The target is a YCII-related domain-containing protein from an Actinomycetes bacterium, possibly a single domain of it. The site spans a helical stretch and neighbouring strands.

Target sequence: MKFMLLIYGDESAAAHATPEQMQAEGAAYEVFTQSIVASGQFLDGDPFLPTSTATTVQVRDGRTETNEGPAVKSDPQLTAYYKVEAESPEAAAEMATRVPGVHYGSIEIRPVMTFD

Starting binder, a 126-residue nanobody: EVQLVESGGGLVQPGGSLRLSCAASGRDLSLYDTAWFRQAPGQEREFVAGIYGRGGGKLYADSVRGRFTNSRDNSKNTLYLQMNSLRAEDTAVYYCAALFFFFAVDYFDPGAYQYWGQGTLVTVSS

Numbering is sequential along each chain, not by an antibody scheme, and every change is to the binder. Nothing here is measured in a laboratory: structures and outcomes alike are computed.

Problem: Phe103, in the binder's CDR3 loop, rests against target Met22, Glu25 and Gly26. What happens to binding with Phe103→Tyr?

Solution: Nothing really; predicted binding is roughly unchanged. The tyrosine hydrogen-bonds to the backbone of target Pro19, Met22 and Gln23, perhaps only repaying the cost of shedding water. The starting design remains the current lead.

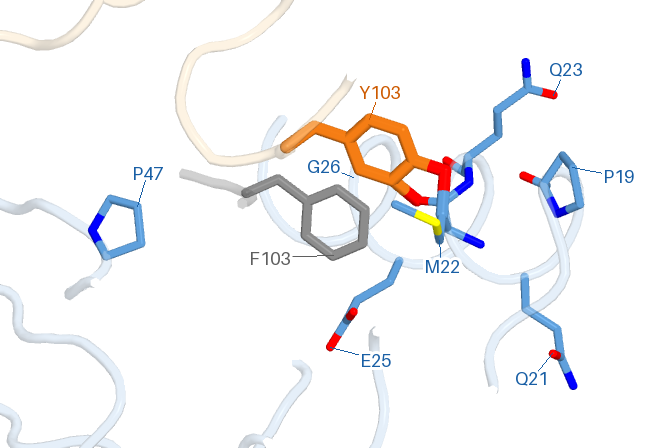
Phe103→Tyr near target Pro19, Met22 and Gln23, with the old side chain gray, the new orange and target residues blue. Here and below, any dashes link polar atoms that lie close in one sampled model; some don't hold up in repeat predictions, and the text doesn't count them.

Problem: Phe102 nestles among target Ile7, Tyr29, Gly45, Asp46, Ala80 and Tyr82. Would Phe102→Tyr be a step backward?

Solution: No, the prediction is more like standing still. Tyr102 lies against target Tyr29, Pro47 and Ala80, so this largely nonpolar patch seems to tolerate a hydroxyl without rewarding it. Phenylalanine stays.

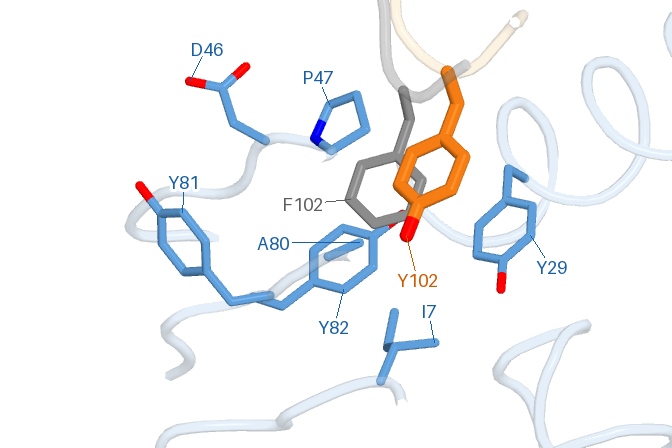
Phe102→Tyr among target Ile7, Tyr29, Pro47 and Ala80.

Problem: Gly111 and Tyr113 each form a backbone hydrogen bond with target Gln23. With Gly111→Phe + Tyr113→Ser, does the binder become less sticky?

Solution: No, it is predicted to be stickier, and this variant becomes the current lead. Phe111 meets target Pro19, Ser113 keeps the backbone bond, and binder Leu31 reaches target Phe42. A ring against proline plausibly helps by burying nonpolar surface, though neither change is tested alone.

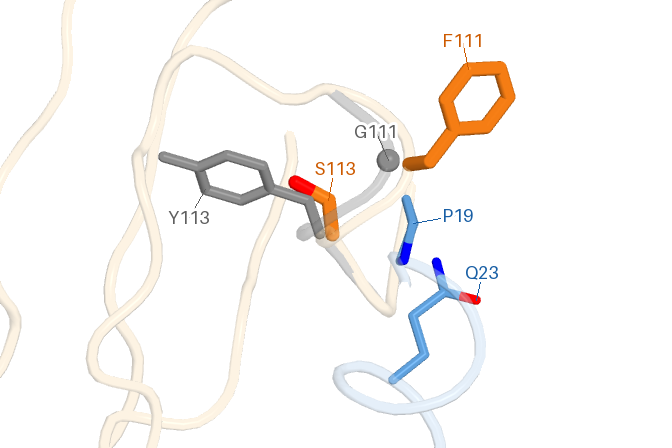
Gly111→Phe + Tyr113→Ser beside target Pro19 and Gln23.

Problem: Tyr32, in CDR1, leans on and hydrogen-bonds to target Glu30, while Phe102 occupies its patch around target Tyr29. Does Tyr32→Pro + Phe102→Tyr reduce the binder's hold?

Solution: Yes, the modelled hold is greatly reduced, and the variant is dropped. It has no reliable placement from which to read contacts. Since Tyr102 alone was tolerated earlier, suspicion falls on proline, which removes a hydrogen-bonding side chain and constrains the loop.

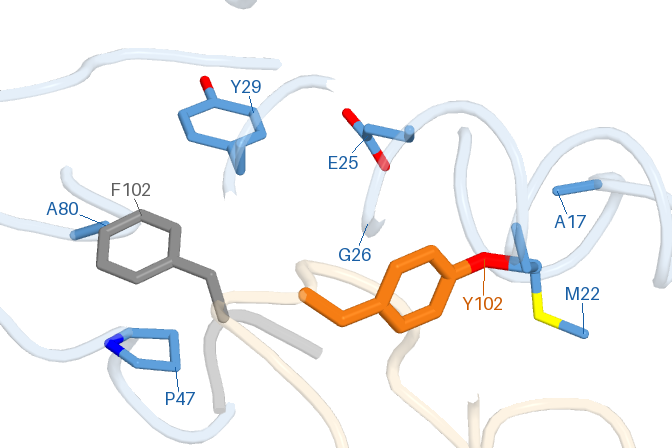
Phe102→Tyr with target Met22, Tyr29, Pro47 and Ala80.

Problem: Phe100 lies on target Tyr29, Glu30 and Thr33, Phe102 bridges helix and strands, and Val105 grazes target Met22. Is Phe100→Ala + Phe102→Trp + Val105→Ile a help, a hindrance, or neither?

Solution: A large predicted hindrance, so the current lead stands. How the binder sits becomes uncertain. Alanine may leave a gap and tryptophan may crowd its patch, but the effects cannot be separated.

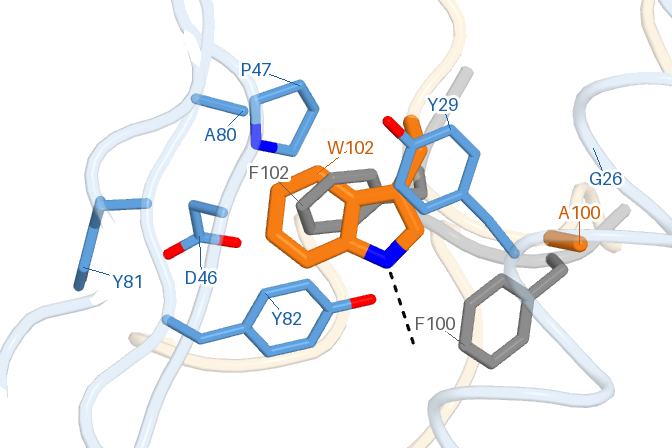
Phe100→Ala + Phe102→Trp near target Tyr29, Pro47 and Tyr82.

Problem: Ser30 and Gly57 make no lasting target contact, while Phe101 covers target Gly45, Asp46 and Pro47. What happens if we go with Ser30→Asn + Gly57→Arg + Phe101→Tyr?

Solution: Predicted binding improves, and all three changes carry forward. Tyr101 keeps the packing and adds a hydrogen bond to the backbone of target Gly45, while binder Tyr32 gains one to target Gln34. Asn30 and Arg57 remain unengaged, making the new hydroxyl a likely but unproven contributor.

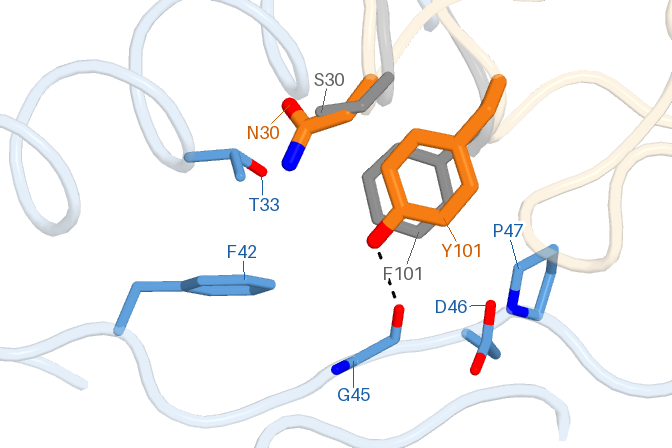
Ser30→Asn + Phe101→Tyr with target Thr33, Phe42, Gly45 and Pro47.

Problem: Leu99, in CDR3, has no consistent partner on the target. Would Leu99→Arg be a step backward?

Solution: No, a computed step forward, and it joins the current lead. Arg99 has no steady partner either, although binder Phe103 now reaches target Pro47. Direct contacts at position 99 do not explain the gain; a shift in loop shape might.

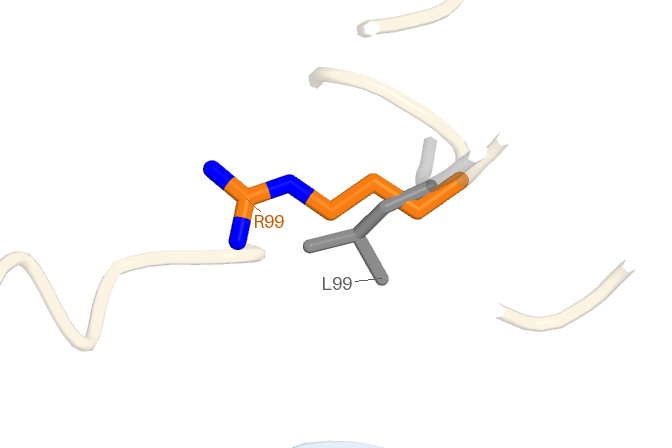
Leu99→Arg, with no target residue close enough to draw.

Problem: Tyr32 and Tyr115 both hydrogen-bond to target Glu30, Phe100 lies along the same helix, and Phe103 now touches target Tyr29, Pro47 and Ala80. With Tyr32→Gln + Phe100→Val + Phe103→Ala + Tyr115→Arg, is the binder less sticky?

Solution: Yes, far less sticky by prediction, and nothing is kept. No trustworthy arrangement emerges. Removing four aromatic rings probably strips away too much packing, though no single loss can be blamed.

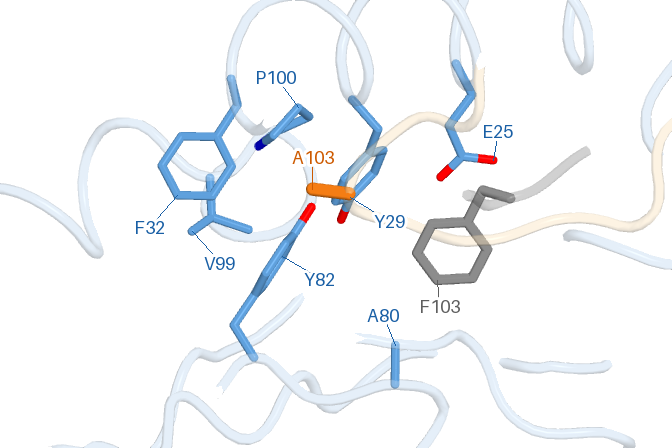
Phe103→Ala, laid onto the earlier design's pose, near target Glu25, Tyr29, Ala80 and Tyr82.

Problem: Leu31 brushes target Val37 and Phe42, Phe102 fills its patch, Tyr107 has no regular contact, and Tyr115 bonds to target Glu30. Does Leu31→Val + Phe102→Leu + Tyr107→Phe + Tyr115→Phe loosen the hold?

Solution: Yes, the expected hold falls sharply, and the current lead is unchanged. The complex cannot be modelled with confidence. These changes look conservative, but losing the flat ring at 102 and the hydroxyl at 115 may weaken two anchors together.

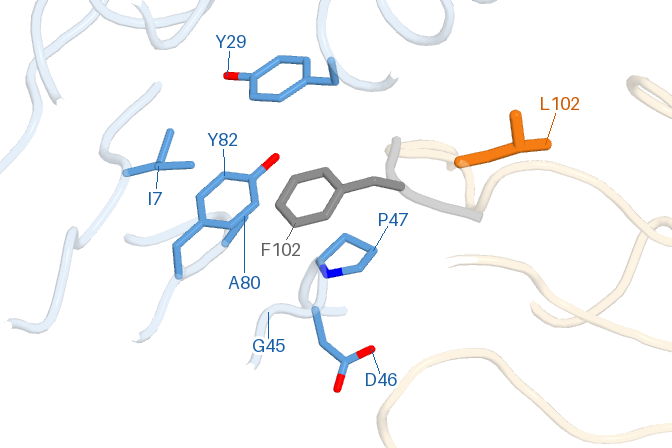
Phe102→Leu among target Ile7, Tyr29, Pro47 and Tyr82.

Problem: Tyr32 hydrogen-bonds to target Glu30 and Gln34. What is your verdict on Tyr32→Phe: help, hindrance, or neither?

Solution: A predicted hindrance, so tyrosine stays. Binder Phe32 only skims those residues, and binder Phe103 and Tyr115 lose packing too. Because only a hydroxyl is removed, its hydrogen bonds appear to steady the wider interface.

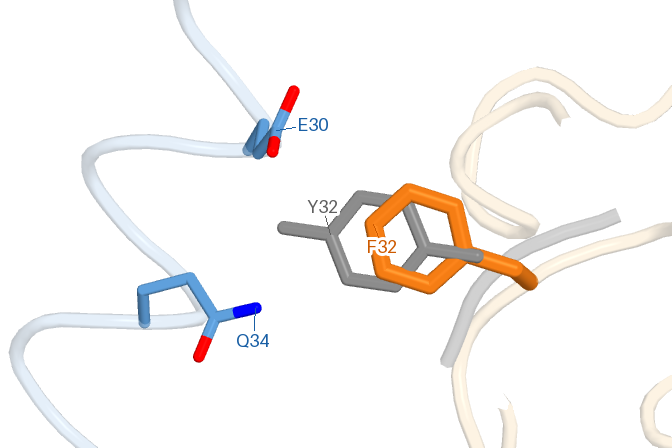
Tyr32→Phe beside target Glu30 and Gln34.

Problem: Phe103 sits against target Tyr29, Pro47 and Ala80, while Val105, Tyr107 and Ser113 now lack stable contacts. What happens to binding with Phe103→Ser + Val105→Gly + Tyr107→Pro + Ser113→Tyr?

Solution: It is predicted to improve, making this variant the current lead. Ser103, Gly105 and Tyr113 lightly touch target Gly26, Met22 and Gln23, respectively. Pro107 has no steady contact, and binder Gln114 loses a hydrogen bond to target Glu30. These contacts do not explain the gain; perhaps glycine and proline let CDR3 turn more comfortably.

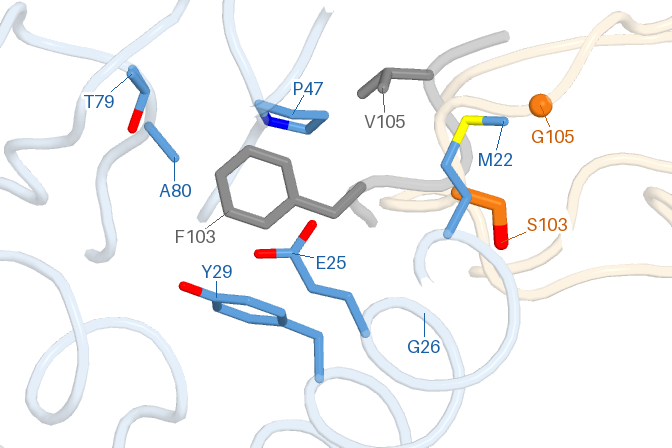
Phe103→Ser + Val105→Gly near target Met22, Gly26, Tyr29 and Pro47.

Problem: Tyr101 covers target Gly45 through Pro47 and bonds to the backbone there, while Phe111 rests on target Pro19, Glu20 and Gln23. Would Tyr101→Ile + Phe111→Glu be a step backward?

Solution: Yes, modelled binding worsens, and both changes are discarded. Ile101 hardly reaches the strand, and Glu111 offers a backbone hydrogen bond to target Gln23 in place of packing. Binder Arg54 and Ala104 gain contacts, apparently too little to offset the lost rings.

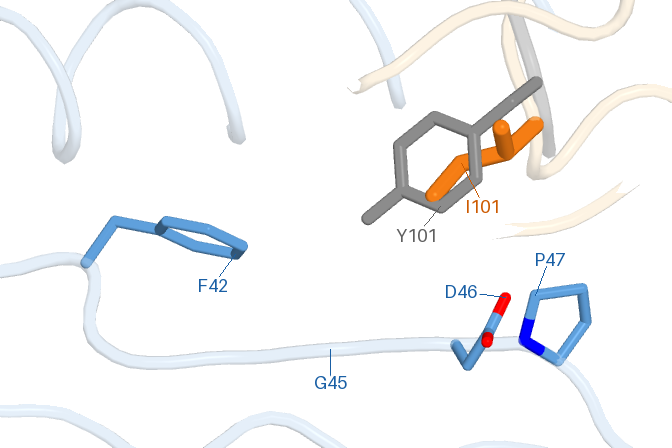
Tyr101→Ile beside target Gly45, Asp46 and Pro47.

Problem: That same Tyr101 lies against negatively charged target Asp46. With Tyr101→Lys, does the binder become less sticky?

Solution: Yes, it is predicted to be less sticky, so Tyr101 remains. Lysine keeps the bond to target Gly45 and forms a salt bridge with Asp46, but no longer packs against Gly45 or Pro47. The charge pair seemingly cannot replace a broad, rigid ring.

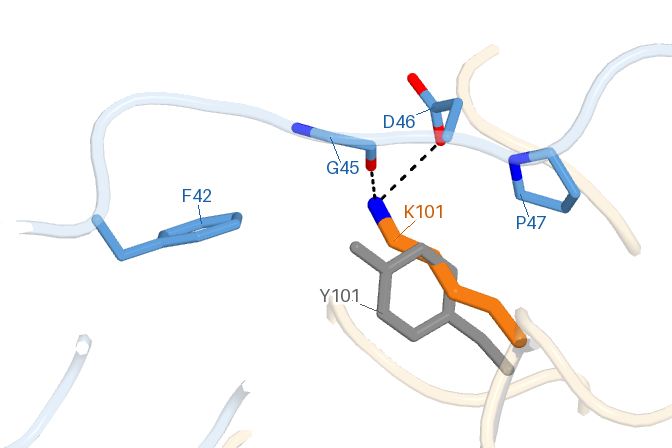
Tyr101→Lys beside target Gly45, Asp46 and Pro47.

Problem: Phe100 presses on target Tyr29, Glu30 and Thr33, and Tyr115 both touches and hydrogen-bonds to that glutamate. Does Phe100→Gln + Tyr115→Ile reduce the hold?

Solution: Yes, the computed hold is much reduced, and the variant is set aside. Its position on the target is unresolved. Losing aromatic cover over the helix is a reasonable explanation, though each change's share is unknown.

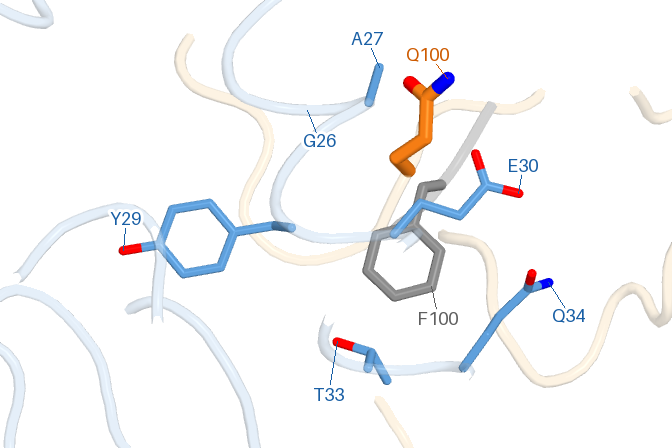
Phe100→Gln near target Tyr29, Glu30 and Thr33.

Problem: Tyr32 bonds to target Glu30 and Gln34, while Phe100 and Phe102 both meet target Tyr29. Is Tyr32→Arg + Phe100→His + Phe102→Tyr a help, a hindrance, or neither?

Solution: A severe predicted hindrance, and none of it is retained. No dependable binding geometry appears. Given the earlier tolerance of Tyr102, the more polar replacements at 32 and 100 are likelier causes, though the combination may matter.

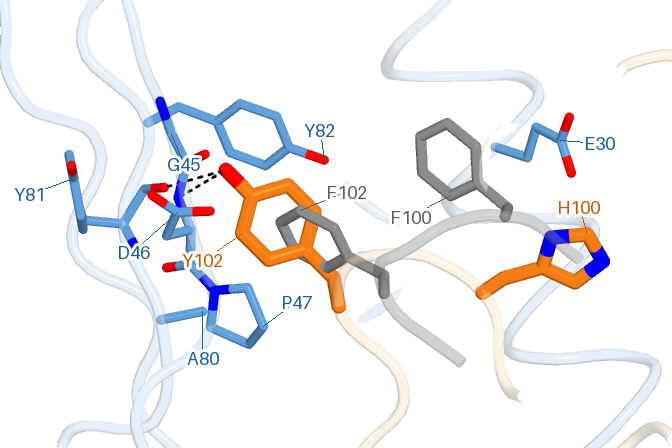
Phe100→His + Phe102→Tyr near target Glu30, Asp46, Pro47 and Tyr82.

The best design overall carries Ser30→Asn + Gly57→Arg + Leu99→Arg + Phe101→Tyr + Phe103→Ser + Val105→Gly + Tyr107→Pro + Gly111→Phe, with position 113 back to tyrosine. Its interface is confidently modelled, and it is predicted to bind far better than the start.

Final sequence: EVQLVESGGGLVQPGGSLRLSCAASGRDLNLYDTAWFRQAPGQEREFVAGIYGRGGRKLYADSVRGRFTNSRDNSKNTLYLQMNSLRAEDTAVYYCAARFYFSAGDPFDPFAYQYWGQGTLVTVSS

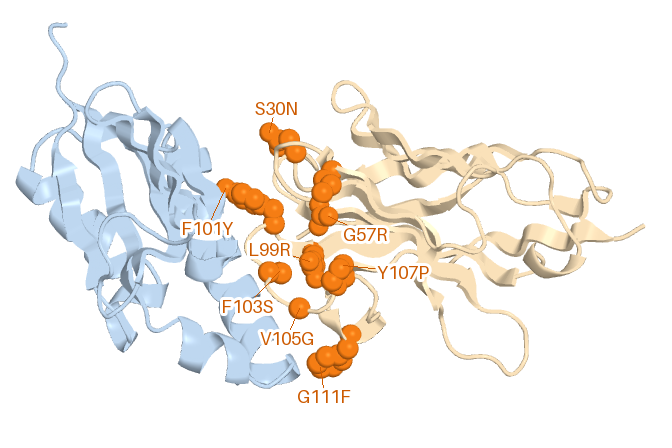
The final complex, target pale blue and binder pale orange, with side chains that differ from the start as orange spheres.

So what does this target want? The predictions favor aromatic rings spread across its helices and strands. The clearest cases are binder Tyr32, whose hydroxyl reaches target Glu30 and Gln34, and Tyr101, which covers target Gly45 through Pro47. Phe100 on the helix, Phe102 between target Tyr29 and Tyr82, Phe111 at target Pro19 and Tyr115 at target Glu30 also appear important, though that evidence comes from combined changes. Binder Arg27 against target Gln34, Leu31 against target Phe42 and the salt bridge from Arg54 to target Asp44 round out the interface.

The predictions also favor arginine at binder position 99 and accept small residues at 103 and 105, so CDR3 needs bulk only in places. They argue against removing the hydroxyl at 32, trading the ring at 101 for a charge, or replacing several aromatic anchors at once.